Interviewer: What chemical problem does this site on the YhcH/YjgK/YiaL family protein pose?

Designer: Its strands and loops mix hydrophobic side chains with polar and charged groups. A binder has to cover the greasy parts while compensating the polar ones for the water they lose.

Interviewer: The target sequence is: MIFGHISQPNPCRLPRAIEKALDFLRTTDFSMLKPGVVEIEGRNLFAQILDLTTKEPHENRPEVHRHYLDIQFLAWGEEKIGIAIDTGNNNISESLLEQRDIIFYHNSENESFIEMVPGSYAIFFPQDVHRPACIKNKETAIRKIVVKVALSELD

The starting minibinder, 91 residues long, is: LNLFSDELKDYITANGFDYSSFDPDDDESANEAFITAESIFKDFKASSSGSSEDKKLLKELDELVFKMEEFFAAGKGSASNMKFALEDVFN

A model of the two together, with the target as the first chain:
């Protein structure tokens, strides 16, 4: 995974689709947008604009994706995200790969937490287990953008 | 613009979609709405003709399901995306 802040330069040269996604996040005023889906480059590069309320970690399932990576960006509020490397030892709660490109786990072995502030972003590759929208300090309403990048775009 | 036709609204209503049972604050309600819409889309896709009317309806069903499906991508039970997609159909 890559953990950064949108106010900083990219940490290294990234695949073009990821750089395009980060440029979208830098240049979009999300206060002017309603929750919904925005296509950046068809269904291979799109953004989900979400209004969520943070919950205790046990109320949110750890998840992975197989065909898309996530770029999760916090526009306002606060959250923490559980992170771990998927080594194949987690118990599957629900597999929706064909329908929604998602596997939910019951548990996330060796989980750590990253703290998200407004402007924070995290890039989750297929091996990155993540438990998003967890309470950092208190239950908080957040504006979150999840940019989905098809792995086929990473060549 | 994300305007959906009256034909889409009439079709999904005739095929079991009940907008009055949808509650954006209830994850089970949101999940059932998605499952129903997805089922209607899959059934229509399997039986549709090549007519221009059927192609238009197929495109609208695909777009509706796509907008509703992405509500679950964050691993949260928020129905905000689904609420806006369904308002574009029923309002």
């Amino acid at each position: 995974m890559i953990f950064g802040h949108i106010s900083q330069p990219n940490p290294c040269r990234l695949p073009r689709a990821i750089e395009k996604a980060l440029d979208f996040l830098r240049t979009t005023d999300f206060s002017m947008l309603k929750p919904g889906v925005v296509e950046i480059e068809g269904r291979n590069l799109f953004a989900q604009i979400l209004d969520l309320t943070t919950k205790e970690p046990h109320e949110n399932r750890p998840e992975v994706h197989r065909h898309y990576l996530d770029i999760q960006f916090l526009a306002w509020g606060e959250e923490k995200i559980g992170i771990a490397i998927d080594t194949g030892n987690n118990n599957i709660s629900e597999s929706l790969l064909e329908q929604r490109d998602i596997i939910f786990y019951h548990n996330s072995e060796n989980e750590s937490f990253i703290e998200m502030v407004p402007g924070s972003y995290a890039i989750f590759f297929p091996q990155d287990v993540h438990r998003p929208a967890c309470i950092k300090n208190k239950e908080t309403a957040i504006r979150k953008i999840v940019v989905k990048v098809a792995l086929s775009e990473l060549d | 613009l994300n305007l959906f036709s009256d034909e889409l609204k009439d079709y999904i209503t005739a095929n079991g979609f009940d907008y009055s049972s949808f509650d954006p604050d209830d994850d089970e309600s949101a999940n059932e709405a998605f499952i129903t819409a997805e089922s209607i889309f899959k059934d229509f896709k399997a039986s549709s003709s090549g007519s221009s009317e059927d192609k238009k309806l197929l495109k609208e069903l695909d777009e509706l399901v796509f907008k509703m499906e992405e509500f679950f991508a964050a691993g949260k039970g928020s129905a905000s995306n689904m609420k806006f997609a369904l308002e574009d159909v029923f309002n």

What kind of evidence do we have?

Designer: The structures and every gain or loss in binding are computed predictions, with no measurement to confirm them. Each variant carries substitutions in the binder and is compared with the baseline, the best design so far.

Interviewer: Take Asn31Glu + Phe72Leu + Gly77Glu. Phe72, in helix 3, rests against target Arg100, while Asn31 in helix 2 and Gly77 in a loop have no stable partners. What happens?

Designer: Predicted binding is much stronger, and this becomes the baseline. Glu31 forms a salt bridge with target Arg100, which Leu72 still touches. Glu77 lies against target Leu52 and hydrogen-bonds to the Thr53 backbone. Both glutamates plausibly help, but the three effects cannot be separated.

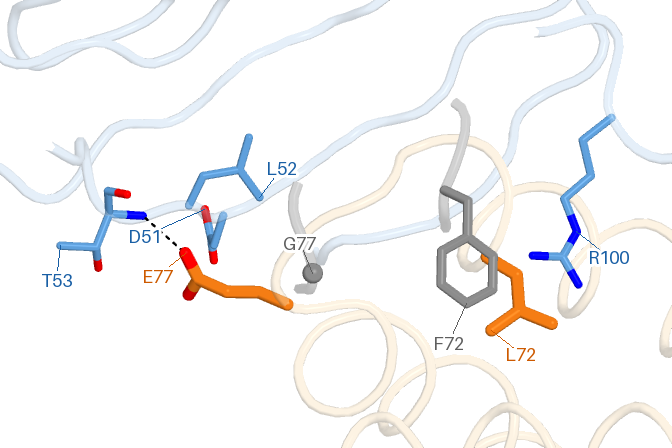
Gly77Glu and Phe72Leu are shown near target Leu52, Thr53 and Arg100, with old side chains gray, new ones orange and target residues blue. Each close-up shows one of several predicted models, with close polar atoms joined by dashes; the text counts only contacts that most of the models share.

Interviewer: What about Glu69Arg + Glu77Asp? Glu69, in helix 3, only grazes target Gln99, and Glu77 holds target Leu52 and Thr53.

Designer: Predicted affinity falls, so the baseline stands. Both new residues keep the old contacts, which leaves the loss unexplained.

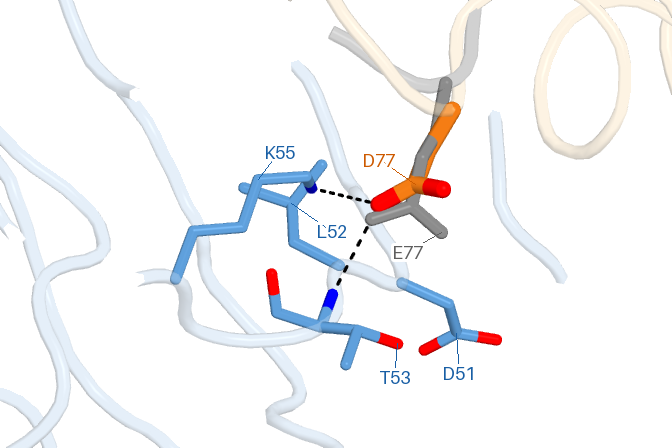
Glu77Asp is shown beside target Asp51, Leu52, Thr53 and Lys55.

Interviewer: And Asp62Val + Glu70Lys + Asn81His? In helix 3, Asp62 makes a salt bridge and a backbone hydrogen bond with target Arg43, while Glu70 touches target Phe46 and hydrogen-bonds to Gln48. Asn81, in helix 4, meets target Pro35 and Leu50 and hydrogen-bonds to the Asp51 backbone.

Designer: The combination is predicted to impair binding severely and is dropped. No reliable bound arrangement emerges, perhaps because three polar attachments are disturbed at once.

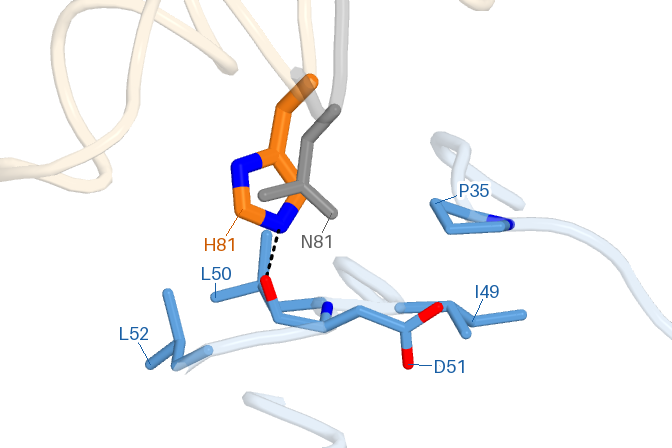
Asn81His is shown with target Pro35, Leu50 and Asp51.

Interviewer: How does Ala73Asp + Glu77Tyr + Asn81Lys fare? Ala73, in helix 3, sits against target Arg100, and Glu77 and Asn81 bond to the target backbone.

Designer: Predicted binding is far weaker, and the baseline stays. The binder's placement is too uncertain to read contacts from, though bulkier residues may disrupt those backbone bonds.

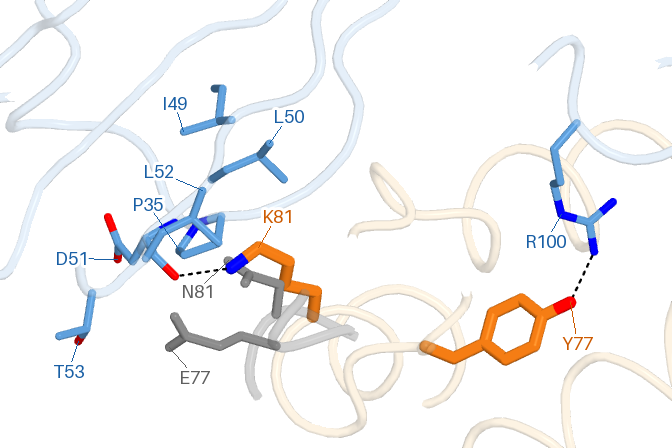
Asn81Lys and Glu77Tyr appear near target Pro35, Asp51, Leu52 and Thr53.

Interviewer: Asp88Glu lengthens a helix 4 side chain that forms a salt bridge with target Lys34. Does that matter?

Designer: Predicted affinity is essentially unchanged, so Asp88 stays. Glu88 has no lasting target contact, suggesting that this bridge contributes little, as is common for ion pairs exposed to water.

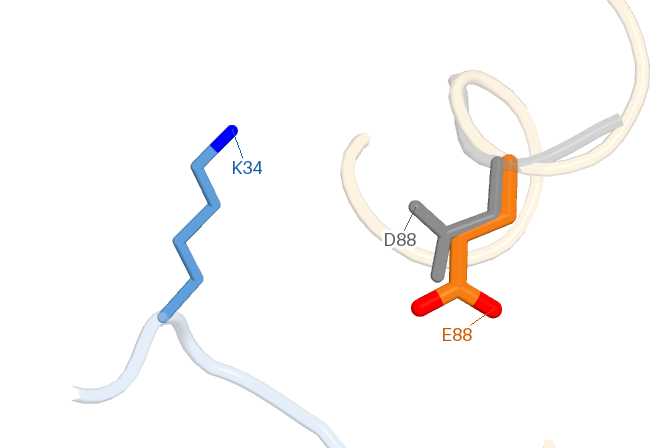
Asp88Glu is shown with target Lys34.

Interviewer: What of Phe71Ile? This helix 3 ring lies across target Pro35, Gly36, Val37 and Leu50.

Designer: It is predicted to improve binding and joins the baseline. Ile71 touches just target Gly36 and Val37, so a compact, branched hydrophobe may fit this spot better than a broad ring. Binder Lys76 also trades a hydrogen bond to the target Glu59 backbone for contact with target Leu52 and Ala133.

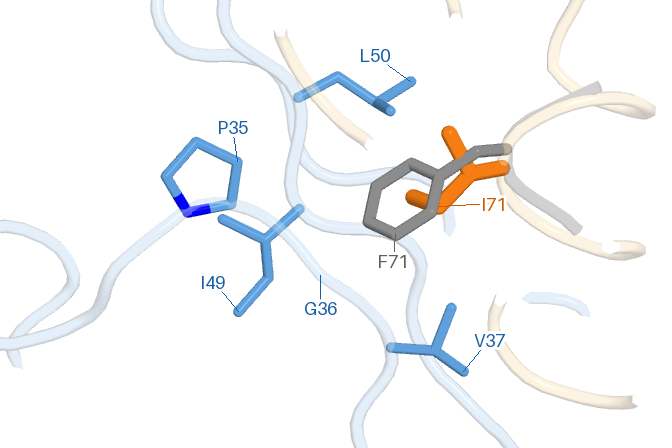
Phe71Ile is shown among target Pro35, Gly36, Val37 and Leu50.

Interviewer: Asp62Gln + Asn81Met changes the partners of target Arg43 and the target Asp51 backbone. What follows?

Designer: Predicted affinity falls sharply, and neither is kept. There is no dependable model of the complex, but glutamine lacks the charge for a salt bridge and methionine lacks asparagine's hydrogen-bonding amide. Either could matter.

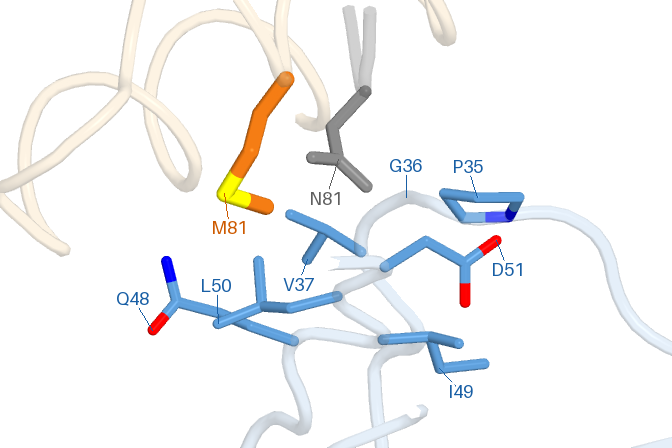
Asn81Met appears beside target Pro35, Leu50 and Asp51.

Interviewer: Consider Glu70Met + Lys76Glu + Phe84Leu. Glu70 bonds to target Gln48, loop residue Lys76 touches target Leu52, Asn60 and Ala133, and Phe84 in helix 4 covers target Lys34 and Pro35.

Designer: Together they are predicted to diminish binding greatly, so the baseline holds. With no trustworthy placement, I can only suspect the loss of the polar group at binder position 70 or the ring at 84.

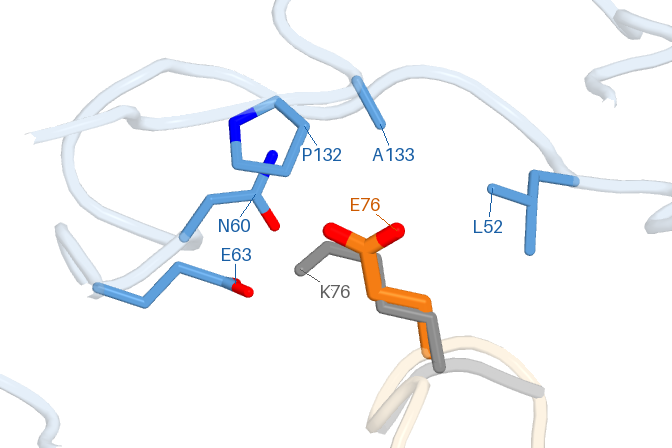
Lys76Glu is shown near target Leu52, Asn60 and Ala133.

Interviewer: And Glu31Gln + Phe84Asp? Glu31 pairs with target Arg100, while Phe84 leans on target Lys34 and Pro35.

Designer: Predicted binding is much weaker, and the pair is set aside. The binder sits differently: Gln31 now meets target Gly36, Val37, Gln48 and Leu50 and hydrogen-bonds to the Ile49 backbone, while Asp84 has no steady partner. Removing both a salt bridge and a hydrophobic contact probably undermines the original arrangement.

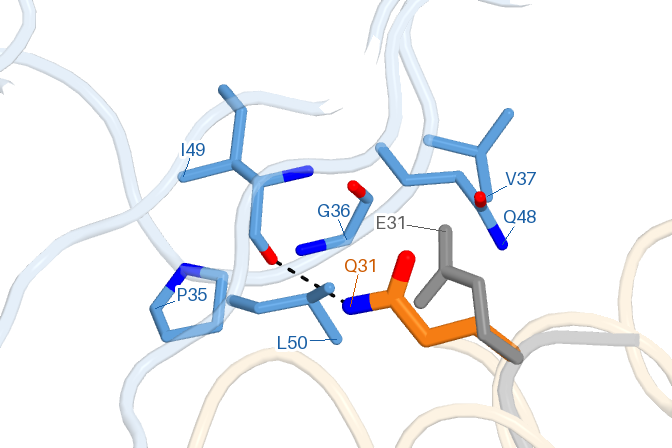
Glu31Gln is shown near target Gly36, Val37, Gln48, Ile49 and Leu50, with the old binder overlaid on the new pose.

Interviewer: What does Leu3Glu + Glu70Gln + Met82Leu do? Leu3, in a loop, and Met82, in helix 4, make no regular target contact. Glu70 engages target Phe46 and Gln48.

Designer: Predicted binding stays about level, and the baseline is retained. Gln70 preserves the packing and hydrogen bonds, which suggests that this position needs hydrogen bonding more than negative charge.

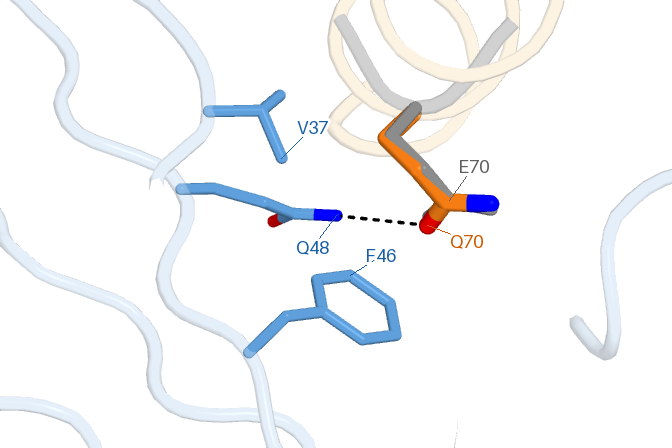
Glu70Gln is shown with target Val37, Phe46 and Gln48.

Interviewer: How about Asp62Gln + Phe84Tyr, where Asp62 pairs with target Arg43 and Phe84 covers target Lys34 and Pro35?

Designer: Predicted affinity falls steeply, so neither carries forward. Tyr84 keeps the ring's contacts, and Gln62 keeps the backbone hydrogen bond but loses the salt bridge. The missing charge is a likely cause, although the added hydroxyl could also cost something.

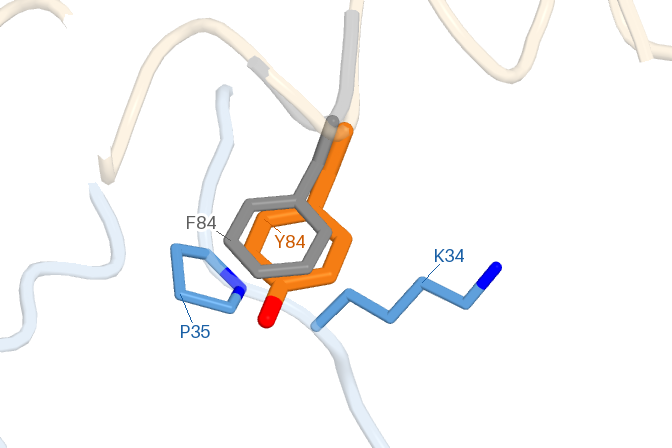
Phe84Tyr appears beside target Lys34 and Pro35.

Interviewer: Glu70Phe puts a ring where glutamate touches target Phe46 and bonds to Gln48. What is the result?

Designer: It is predicted to impair binding heavily, and Glu70 stays. Phe70 retains the contact with target Phe46 and the backbone bond to Gln48, but the side-chain hydrogen bond disappears. Binder Ile71 also loses its hold on target Gly36 and Val37. The ring seems both to remove a polar anchor and to unsettle its neighbor.

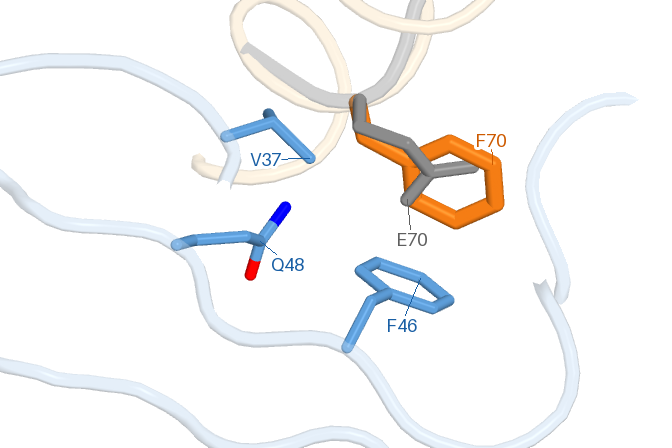
Glu70Phe is shown among target Val37, Phe46 and Gln48.

Interviewer: And Lys76Ser + Ala85Ile? Lys76 reaches target Leu52, Asn60 and Ala133, while Ala85 in helix 4 has no stable target contact.

Designer: The pair is predicted to boost binding and enters the baseline. Ser76 only brushes target Leu52, while Ile85 settles against target Gly36. Glycine leaves room that a larger hydrophobe can fill, which may explain the gain, though shortening the flexible lysine could contribute too.

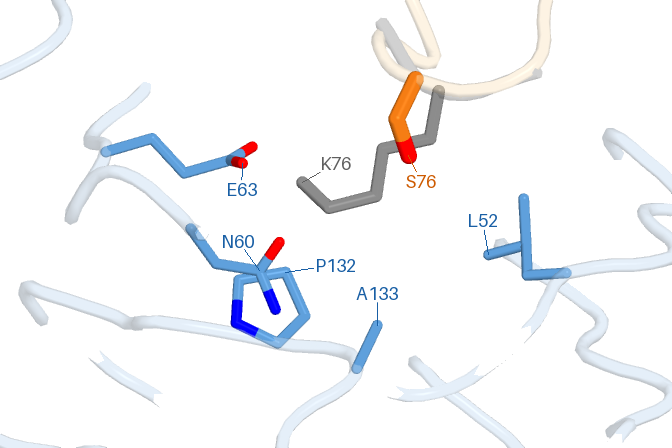
Lys76Ser appears near target Leu52, Asn60 and Ala133.

Interviewer: What happens with Glu77Arg + Asn81Ile? The old residues bond to the target backbone at Thr53 and Asp51, respectively.

Designer: Predicted binding is far weaker, and both are discarded. Arg77 merely skims target Asp51 and Thr53, and Ile81 still touches target Pro35 and Leu50. Both backbone bonds are gone, probably loosening the wider interface, since binder Phe66, Leu72 and Ile85 each lose a contact.

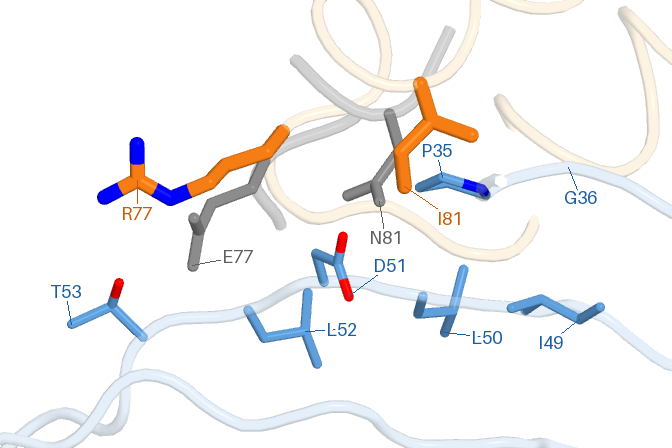
Asn81Ile and Glu77Arg are shown with target Pro35, Leu50, Asp51 and Thr53.

Interviewer: Ile71Thr alters the residue resting on target Gly36 and Val37. How does it do?

Designer: Predicted affinity falls a long way, so Ile71 remains. Thr71 scarcely reaches target Val37, and binder Ile85 loses contact with target Gly36. Threonine is branched like isoleucine, but is probably too small and polar here.

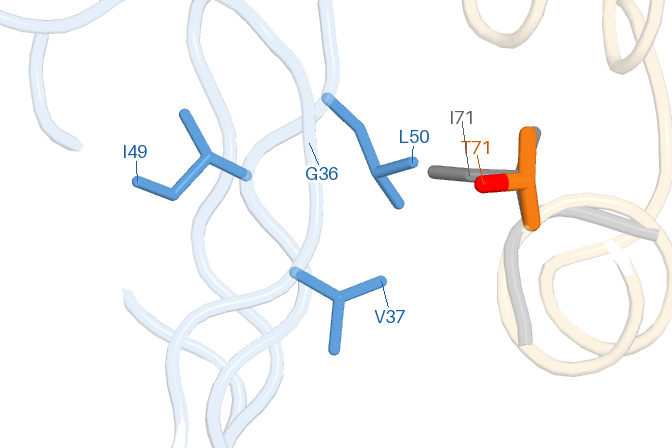
Ile71Thr is shown beside target Gly36, Val37, Ile49 and Leu50.

Interviewer: Which design comes out best overall?

Designer: The one carrying Asn31Glu + Phe71Ile + Phe72Leu + Lys76Ser + Gly77Glu + Ala85Ile. Its interface is modelled with confidence, and its predicted binding is much stronger than that of the starting design.

Its sequence is: LNLFSDELKDYITANGFDYSSFDPDDDESAEEAFITAESIFKDFKASSSGSSEDKKLLKELDELVFKMEEILAAGSESASNMKFILEDVFN

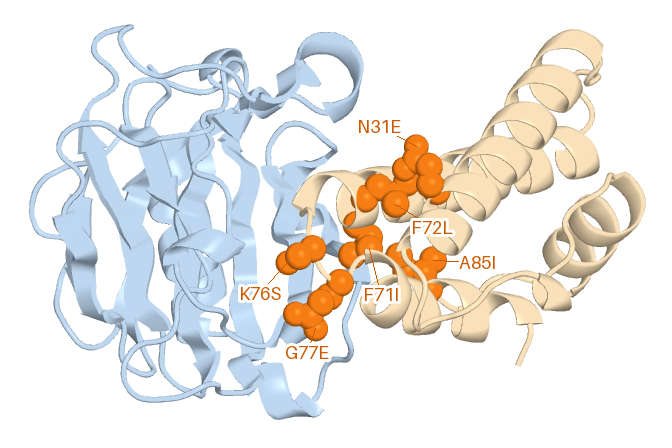
The whole final complex is shown with the target pale blue, the binder pale orange and side chains that differ from the start as orange spheres.

Interviewer: So what does this target want from a binder?

Designer: The predictions favor close hydrophobic packing held in place by polar anchors. Single substitutions give the clearest evidence: binder position 71 prefers isoleucine to phenylalanine or threonine against target Gly36 and Val37, and position 70 prefers glutamate to a ring beside target Gln48. Glutamine appears to serve there too.

Combined substitutions give less certain support to binder Glu77 and Asn81 for bonding to the target backbone, and to acids at binder positions 31 and 62 facing target Arg100 and Arg43. They also favor binder Phe84 and Ile85 over the target stretch from Lys34 to Gly36, along with a small residue at binder position 76. The salt bridge from binder Asp88 looks dispensable.

The predictions argue against trading hydrogen-bonding side chains for hydrophobic bulk, neutralizing the acids that pair with the target arginines, or putting small polar residues into the hydrophobic patch.